The starting design was an 84-residue helical minibinder that laid its second and third helices against a helical face of the bacterial small ribosomal subunit protein bS20.

Target sequence: MPHHKSAEKRVKTNEQRRQRNVAAKSRLRHALKTVRGATTRAQAEAAYREAVSVLDRTASKGIIKRETADRHKARLALFCQKLPS

Starting binder sequence: MSLYDRLLIAARELERVGRRDGIRGARELVELVEAARRAGPGSRSMLVQGARFVIAYLASQVRRSGNPRARRILRRARRIIAEA

Co-folded model of the target and the binder:
């Protein structure tokens, strides 16, 4: 049991960071799903721009590796190309 | 020979050379370059950017592999795509 306020603050701050990382991963999954759920190329490309932004921010926070973000962006571009325009 | 033809040759060569080293991403690069070669102006920009992303992904794997042939091929691909 923490006896000092600084120890209690660190516990709460670590939990807040963990929850923010969970939320960031959830936003990323949603962004990827939105692209993959599109039925036209125009819809997918609009969602793609948002997914690229989310991937870049998620990588900048260190939550995913830059190379993971890069592979996602490349695969989504291929997905968009395969949809009817 | 077009930029896309030269880049495609490099991508296919990287796929062959990198196979036993577990280098992944070269197949995606082939697909992106083939698509970009066929694409109209509206889609081409996005596909070329996708190819740049895959090349960046490949760079870390090629570096880890220690395969000098793969490094030379990737360097060539980088020079070619810089013209796009």
């Amino acid at each position: 049991m923490p006896h000092h306020k600084s120890a209690e603050k660190r516990v709460k701050t670590n939990e807040q960071r963990r929850q923010r990382n969970v939320a960031a991963k959830s936003r990323l999954r949603h962004a990827l799903k939105t692209v993959r759920g599109a039925t036209t190329r125009a819809q997918a490309e609009a969602a793609y721009r948002e997914a690229v932004s989310v991937l870049d921010r998620t990588a900048s926070k260190g939550i995913i590796k830059r190379e993971t973000a890069d592979r996602h962006k490349a695969r989504l571009a291929l997905f968009c190309q395969k949809l009817p325009s | 020979m077009s930029l896309y033809d030269r880049l495609l040759i490099a991508a296919r060569e990287l796929e062959r050379v990198g196979r036993r080293d577990g280098i992944r991403g070269a197949r995606e690069l082939v697909e992106l370059v083939e698509a970009a070669r066929r694409a109209g102006p509206g889609s081409r920009s996005m596909l070329v950017q996708g190819a740049r992303f895959v090349i960046a992904y490949l760079a870390s794997q090629v570096r880890r592999s220690g395969n000098p042939r793969a490094r030379r091929i990737l360097r060539r691909a980088r020079r070619i795509i810089a013209e796009a």

From the binder's second helix, Glu28 formed salt bridges with the target's Arg71 and Arg75, Glu31 and Leu32 rested on its Leu78, and Ala35 met its Gln81. On the third helix, Met46 lay among the target's Glu45, Tyr48, Ala77 and Cys80, with Leu47 against its Gln81. Further along, the binder's Phe53 covered the target's Asp70 and Lys73, Val54 faced its Ala74, and Tyr57 spanned its Glu67 and Arg71, hydrogen-bonding to the arginine. Ser60 and Arg64 of the binder held that same glutamate by a hydrogen bond and a salt bridge.

All structures here were predicted, and every effect on binding was computed from them rather than measured. Each mutant was built on the best design so far, the template, and compared with it.

The first mutant, G50A with F53Y, was computed to be favorable and became the template. The binder's Ala50 brushed the target's Ala74 and Ala77, as the glycine had, and also reached its Tyr48, while Tyr53 kept the ring over the target's Asp70 and Lys73. Alanine may steady the helix, and a hydroxyl may suit those charged neighbors, but neither swap could be credited alone.

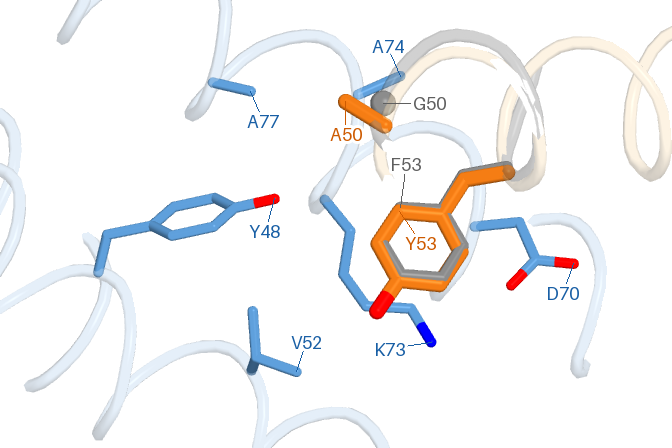
G50A and F53Y near the target's Tyr48, Asp70, Lys73, Ala74 and Ala77, with old side chains gray, new ones orange and target residues blue. Here and below, any dashes link polar atoms that lie close in one sampled model; a bond that most other predictions lack is treated as absent in the text.

S43K with Y57Q was predicted to be very harmful. The binder's Lys43 leaned on the target's Arg41, bringing like charges together, and Gln57 kept the target's Arg71 but lost its Glu67. The binder's Met46 also slipped off the target's Glu45. Either swap could have been responsible.

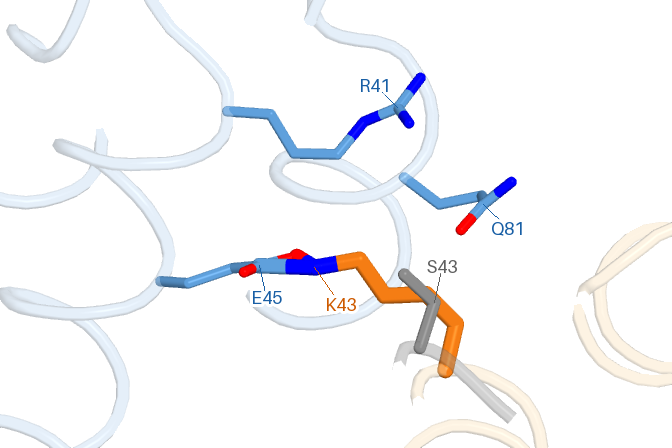
S43K beside the target's Arg41, Glu45 and Gln81.

Y57E underperformed in silico. The glutamate still lay against the target's Arg71, but made no salt bridge and gave up the tyrosine's contact with the target's Glu67. A ring seemed to span this oppositely charged pair better than an acid, which would repel one of them.

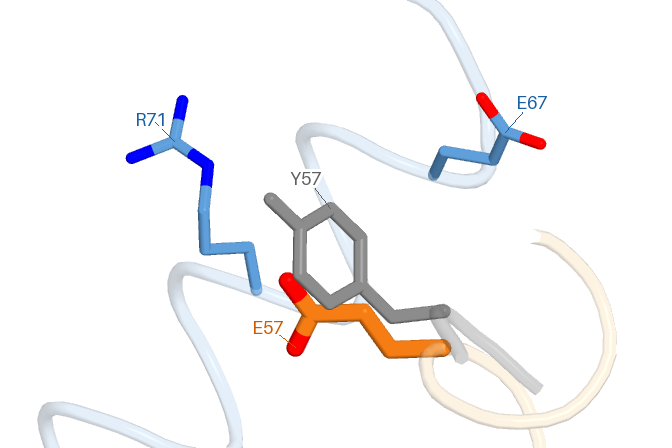
Y57E with the target's Glu67 and Arg71.

M46P was predicted to destabilize the complex. Methionine had reached the target's Glu45, Tyr48 and Ala77, whereas proline only grazed Glu45. The binder's Glu31 and Ala35 also lost their partners, so the short, helix-disrupting residue may have disturbed how the whole binder sat.

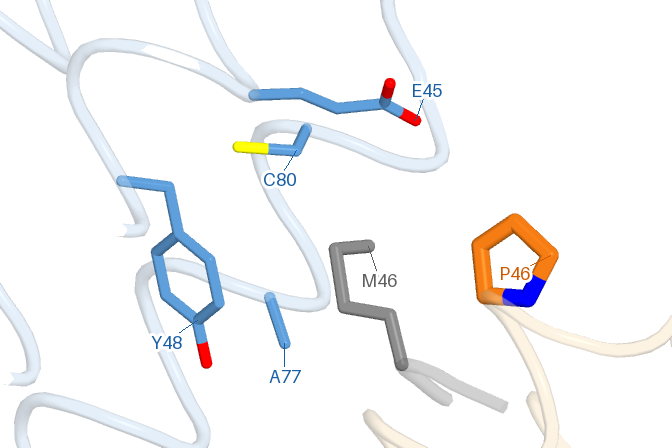
M46P near the target's Glu45, Tyr48, Ala77 and Cys80.

Combining E28T and Y53E was computed to be strongly unfavorable. The binder's Thr28 lost the salt bridge to the target's Arg75 and the contact with its Leu78. Glu53 gained a salt bridge to the target's Lys73, but left its Asp70 and came close to the like charge of its Asp56. The new ion pair evidently did not cover the losses.

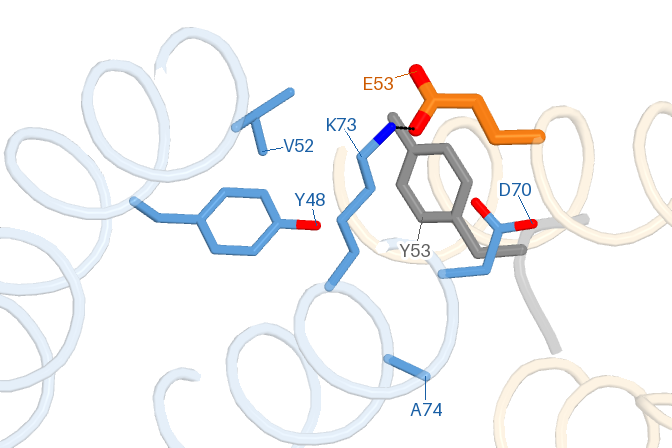
Y53E among the target's Tyr48, Asp70, Lys73 and Ala74.

On its own, E28Y underperformed badly in silico. The ring spread over the target's Arg71, Ala74 and Arg75, but the salt bridge to Arg75 disappeared, as did the contact with the target's Leu78. Beside these arginines, charge appeared to matter more than surface covered.

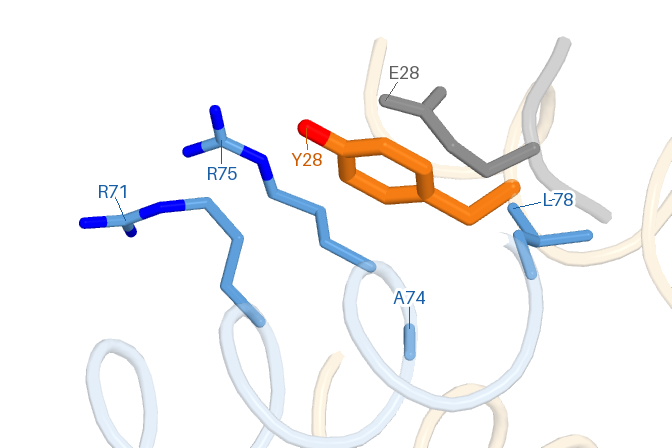
E28Y facing the target's Arg71, Ala74, Arg75 and Leu78.

E28D was predicted to be helpful and was carried into the template. Aspartate preserved the salt bridge to the target's Arg75, though in this model it fell short of the target's Leu78. The contacts did not explain the gain, but a shorter acid may give up less flexibility in forming the same ion pair.

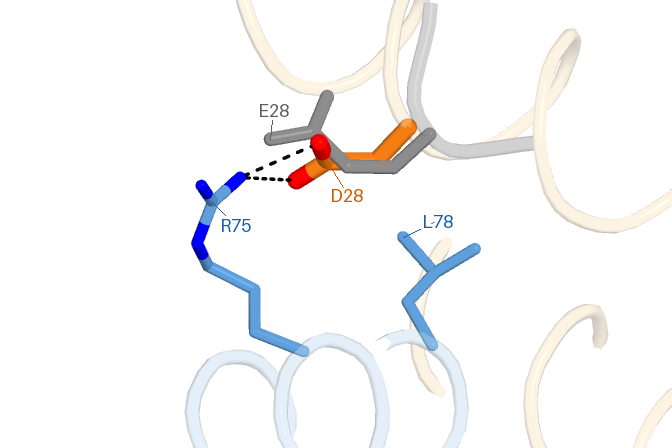
E28D with the target's Arg75 and Leu78.

The mutant carrying A56E and Y57L was computed to be unfavorable. The binder's Leu57 touched the target's Glu67, Asp70 and Arg71, just as tyrosine did in this template, and Glu56, like the alanine, only skimmed Asp70. The contacts gave no clear cause; an acid near an acid, or the missing ring, could have contributed.

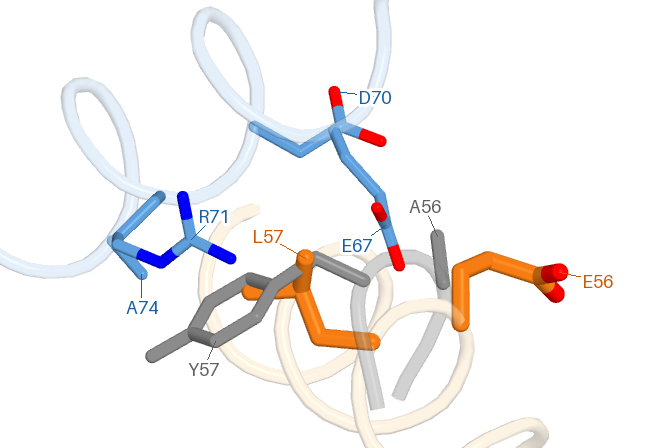
A56E and Y57L near the target's Glu67, Asp70 and Arg71.

Y53Q together with V54I was predicted to destabilize the complex greatly. The binder's Gln53 retained the target's Lys73 but lost its Asp70, as did the binder's Tyr57. Ile54 pressed more closely on the target's Ala74 than valine had, and the binder's Arg24 came near the target's Arg71. Lost aromatic packing and added bulk were both plausible causes.

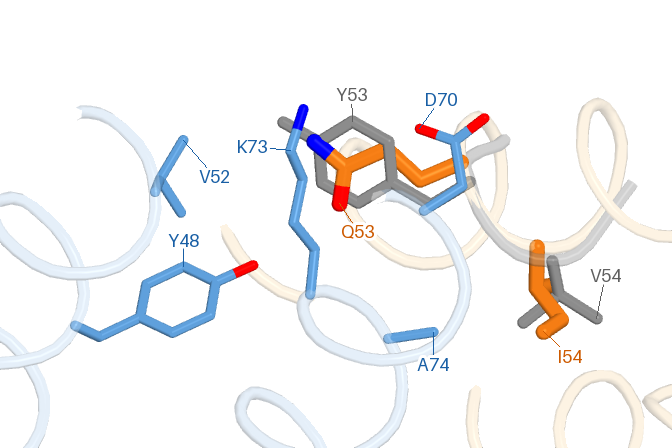
Y53Q and V54I opposite the target's Asp70, Lys73 and Ala74.

With D28Q, the design underperformed in silico. Glutamine reached the target's Leu78 but could not replace the salt bridge to its Arg75. Since glutamine is close to glutamate in shape, this again pointed to the value of a negative charge here.

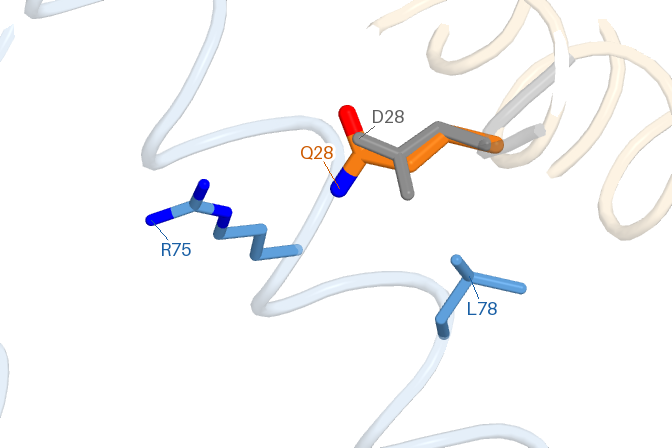
D28Q beside the target's Arg75 and Leu78.

A50H with Y57F was computed to be highly unfavorable. The binder's His50 made hydrogen bonds to the target's Glu45, Gln81 and Ala77 backbone, while Phe57 exchanged the target's Glu67 for its Ala74. Meanwhile the binder's Met46, Leu47 and Tyr53 lost the target's Tyr48, Gln81 and Asp70, respectively. The new hydrogen bonds came with a rearranged interface, and the blame could not be divided between the swaps.

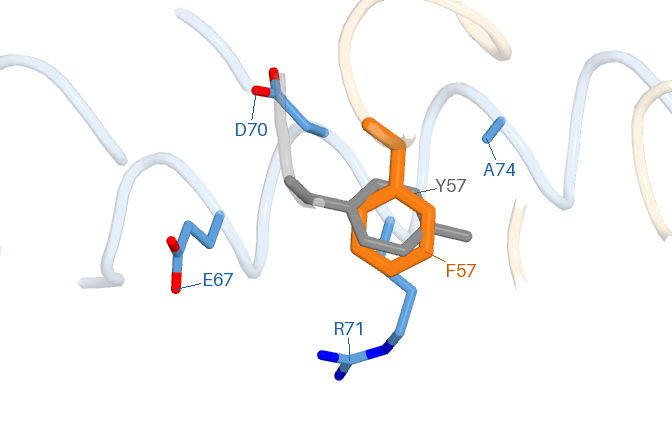
Y57F with the target's Glu67, Asp70, Arg71 and Ala74.

R38S was predicted to be harmless, with no real gain, and the template stayed. Neither arginine nor serine at this second-helix position made a lasting contact with the target. A further salt bridge appeared between the binder's Asp28 and the target's Arg71, without a computed benefit.

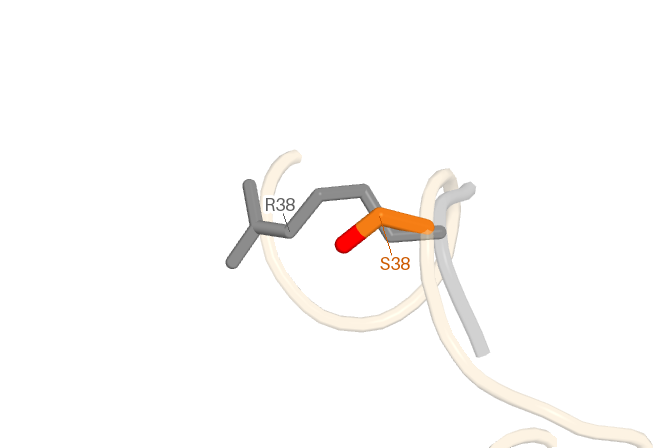
R38S, with no target residue close enough to be drawn.

Pairing D28Y with A35T was predicted to be severely harmful. The binder's Tyr28 lay on the target's Arg75 and hydrogen-bonded to it, in place of the salt bridge, while Thr35 only brushed the target's Gln81 and Lys82. The binder's Met46 shifted from the target's Glu45 and Tyr48 toward its Cys80 and Gln81. The result echoed E28Y, although the threonine may have added to it.

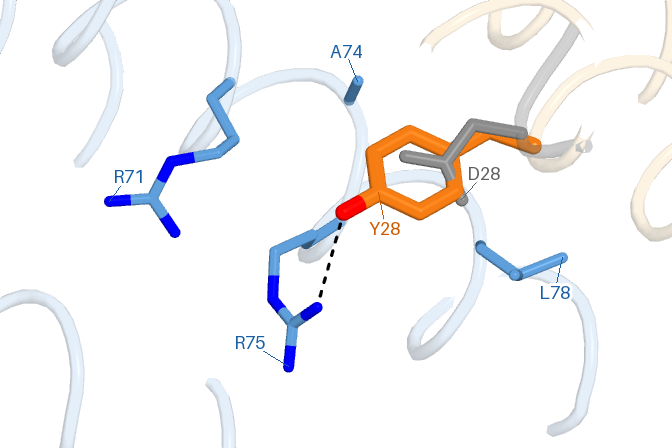
D28Y near the target's Arg71, Ala74, Arg75 and Leu78.

A59E was computed to be neutral and was not kept. Although it sat on the third helix, the position made no steady contact with the target before or after, which probably left the new charge facing solvent.

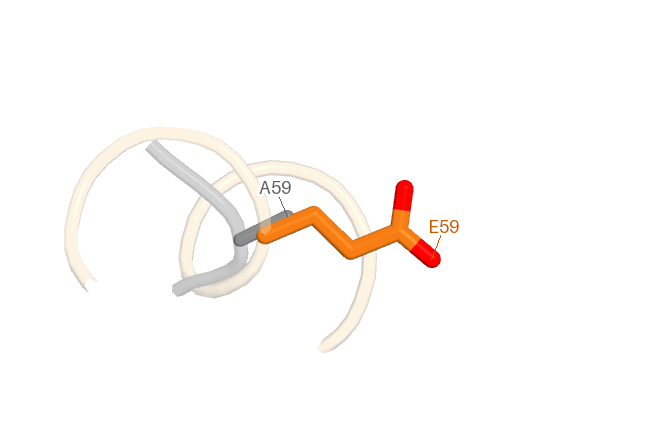
A59E, with no target residue within drawing range.

A50Y performed about level with the template in silico, so alanine stayed. Where alanine had lightly met the target's Ala74 and Ala77, the ring settled against its Tyr48, Ala77, Cys80 and Gln81. The second helix gained contacts too, but the binder's Met46, Leu47 and Tyr53 each lost a partner. There was room for a large side chain, apparently through an even trade.

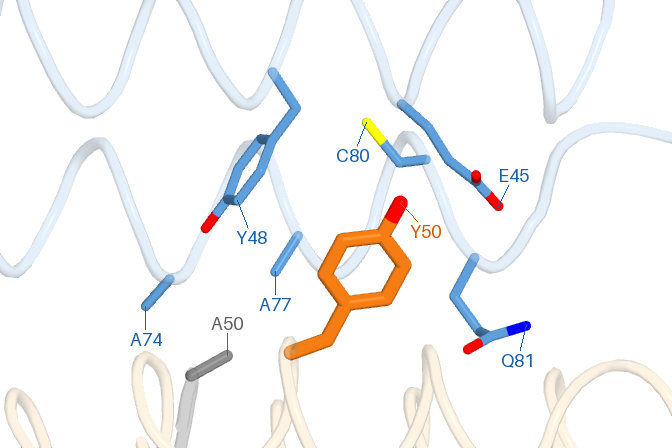
A50Y among the target's Tyr48, Ala77, Cys80 and Gln81.

A50G with Y53M underperformed by a wide margin in silico. The binder's Gly50 still skimmed the target's Ala74 and Ala77, and Met53 still covered its Asp70 and Lys73, so the contacts did not account for the drop. Both swaps add flexibility, which may have cost helix stability or a well-defined packing surface.

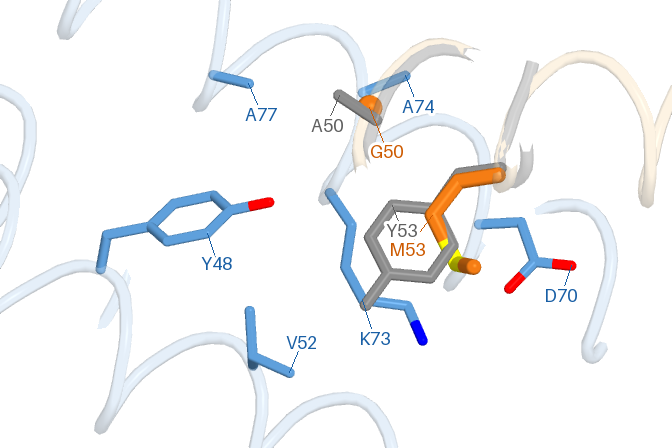
A50G and Y53M near the target's Asp70, Lys73, Ala74 and Ala77.

L32F was predicted to destabilize the complex substantially. Phenylalanine kept the leucine's contact with the target's Leu78 and added its Ala74. No lost contact explained the result, but a rigid ring may have been too bulky for the space between the helices.

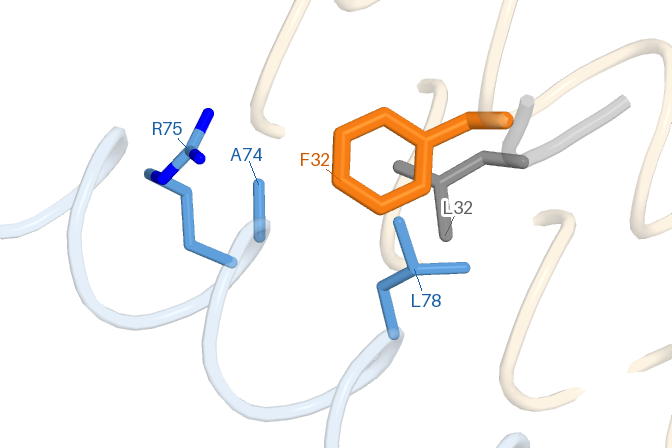
L32F against the target's Ala74, Arg75 and Leu78.

V54A was predicted to stabilize the complex, and this mutant became the template. Alanine touched the target's Ala74 only lightly, as valine had, but the binder's Leu32 now packed against Ala74 too. Removing the branched side chain may have let the helices nestle closer, and alanine also favors a helix more than valine does.

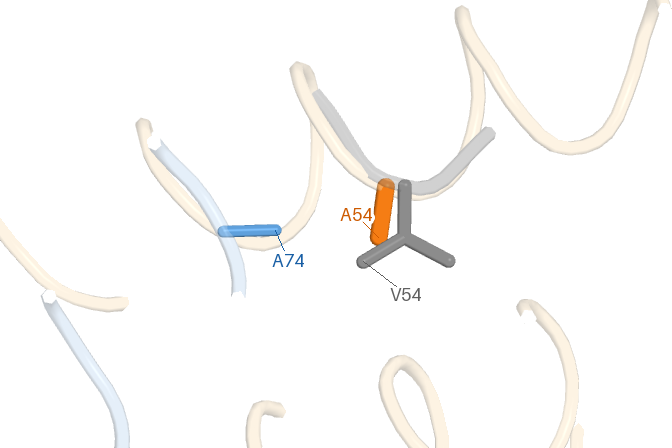
V54A opposite the target's Ala74.

M46F with A50L was computed to be very unfavorable. In the template, the binder's Met46 lay against the target's Glu45 and Tyr48, with Ala50 lightly touching the surface nearby. The mutant could not be placed reliably on the target, so its contacts were unknown. Enlarging both residues on adjacent helical turns may have crowded the site, but that remained a guess.

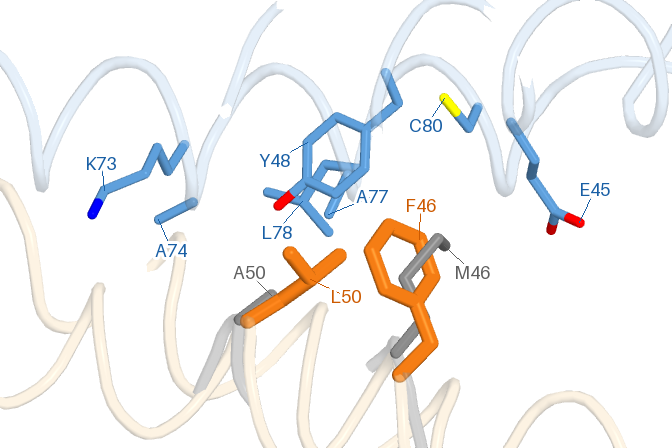
M46F and A50L laid onto the earlier design's pose, near the target's Glu45, Tyr48, Ala77 and Cys80.

The best design overall carried E28D, G50A, F53Y and V54A. It far outperformed the starting design in silico, and its interface was predicted with confidence.

Final binder sequence: MSLYDRLLIAARELERVGRRDGIRGARDLVELVEAARRAGPGSRSMLVQAARYAIAYLASQVRRSGNPRARRILRRARRIIAEA

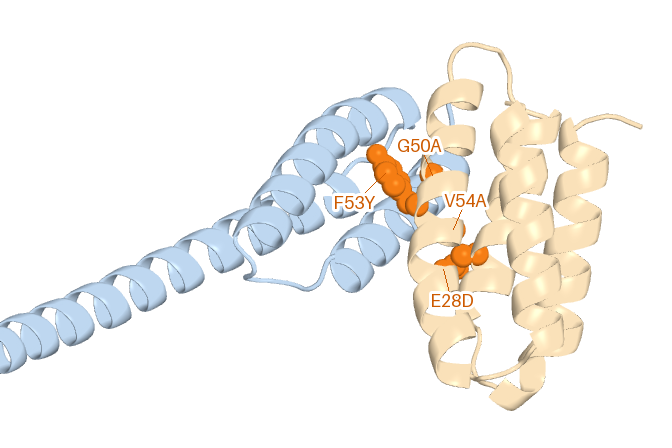
The whole final complex, with the target pale blue, the binder pale orange and the side chains that differ from the start as orange spheres.

The predictions favored a binder with a nonpolar center and matched charges around it. At binder position 28 they called for an acid to pair with the target's Arg75, with aspartate preferred to glutamate. Tyrosines were favored at 53, over the target's Asp70, Lys73 and Ala74, and at 57, across its Glu67, Asp70 and Arg71, although most replacements there came with a second swap. Leucine at 32 and alanine at 54 suited the patch around the target's Ala74 and Leu78, and methionine at 46 supplied the reach to its Glu45 and Tyr48. Position 50 did about as well with tyrosine as with alanine.

In the final model, the binder's Glu31 and Arg64 also formed salt bridges with the target's Lys82 and Glu67, Ser60 lay against Glu67, and Ala35 and Leu47 met the target's Gln81. None of these was varied alone, so their worth remained untested. Binder positions 38 and 59 lay outside the interface and tolerated the swaps tried.

The predictions argued against removing the charge at 28, putting a ring at 32, proline at 46 or an acid at 57, and, less directly, against losing the ring at 53 or enlarging 54. Extra contacts alone were a poor guide, since several mutants gained them and still lost ground in silico.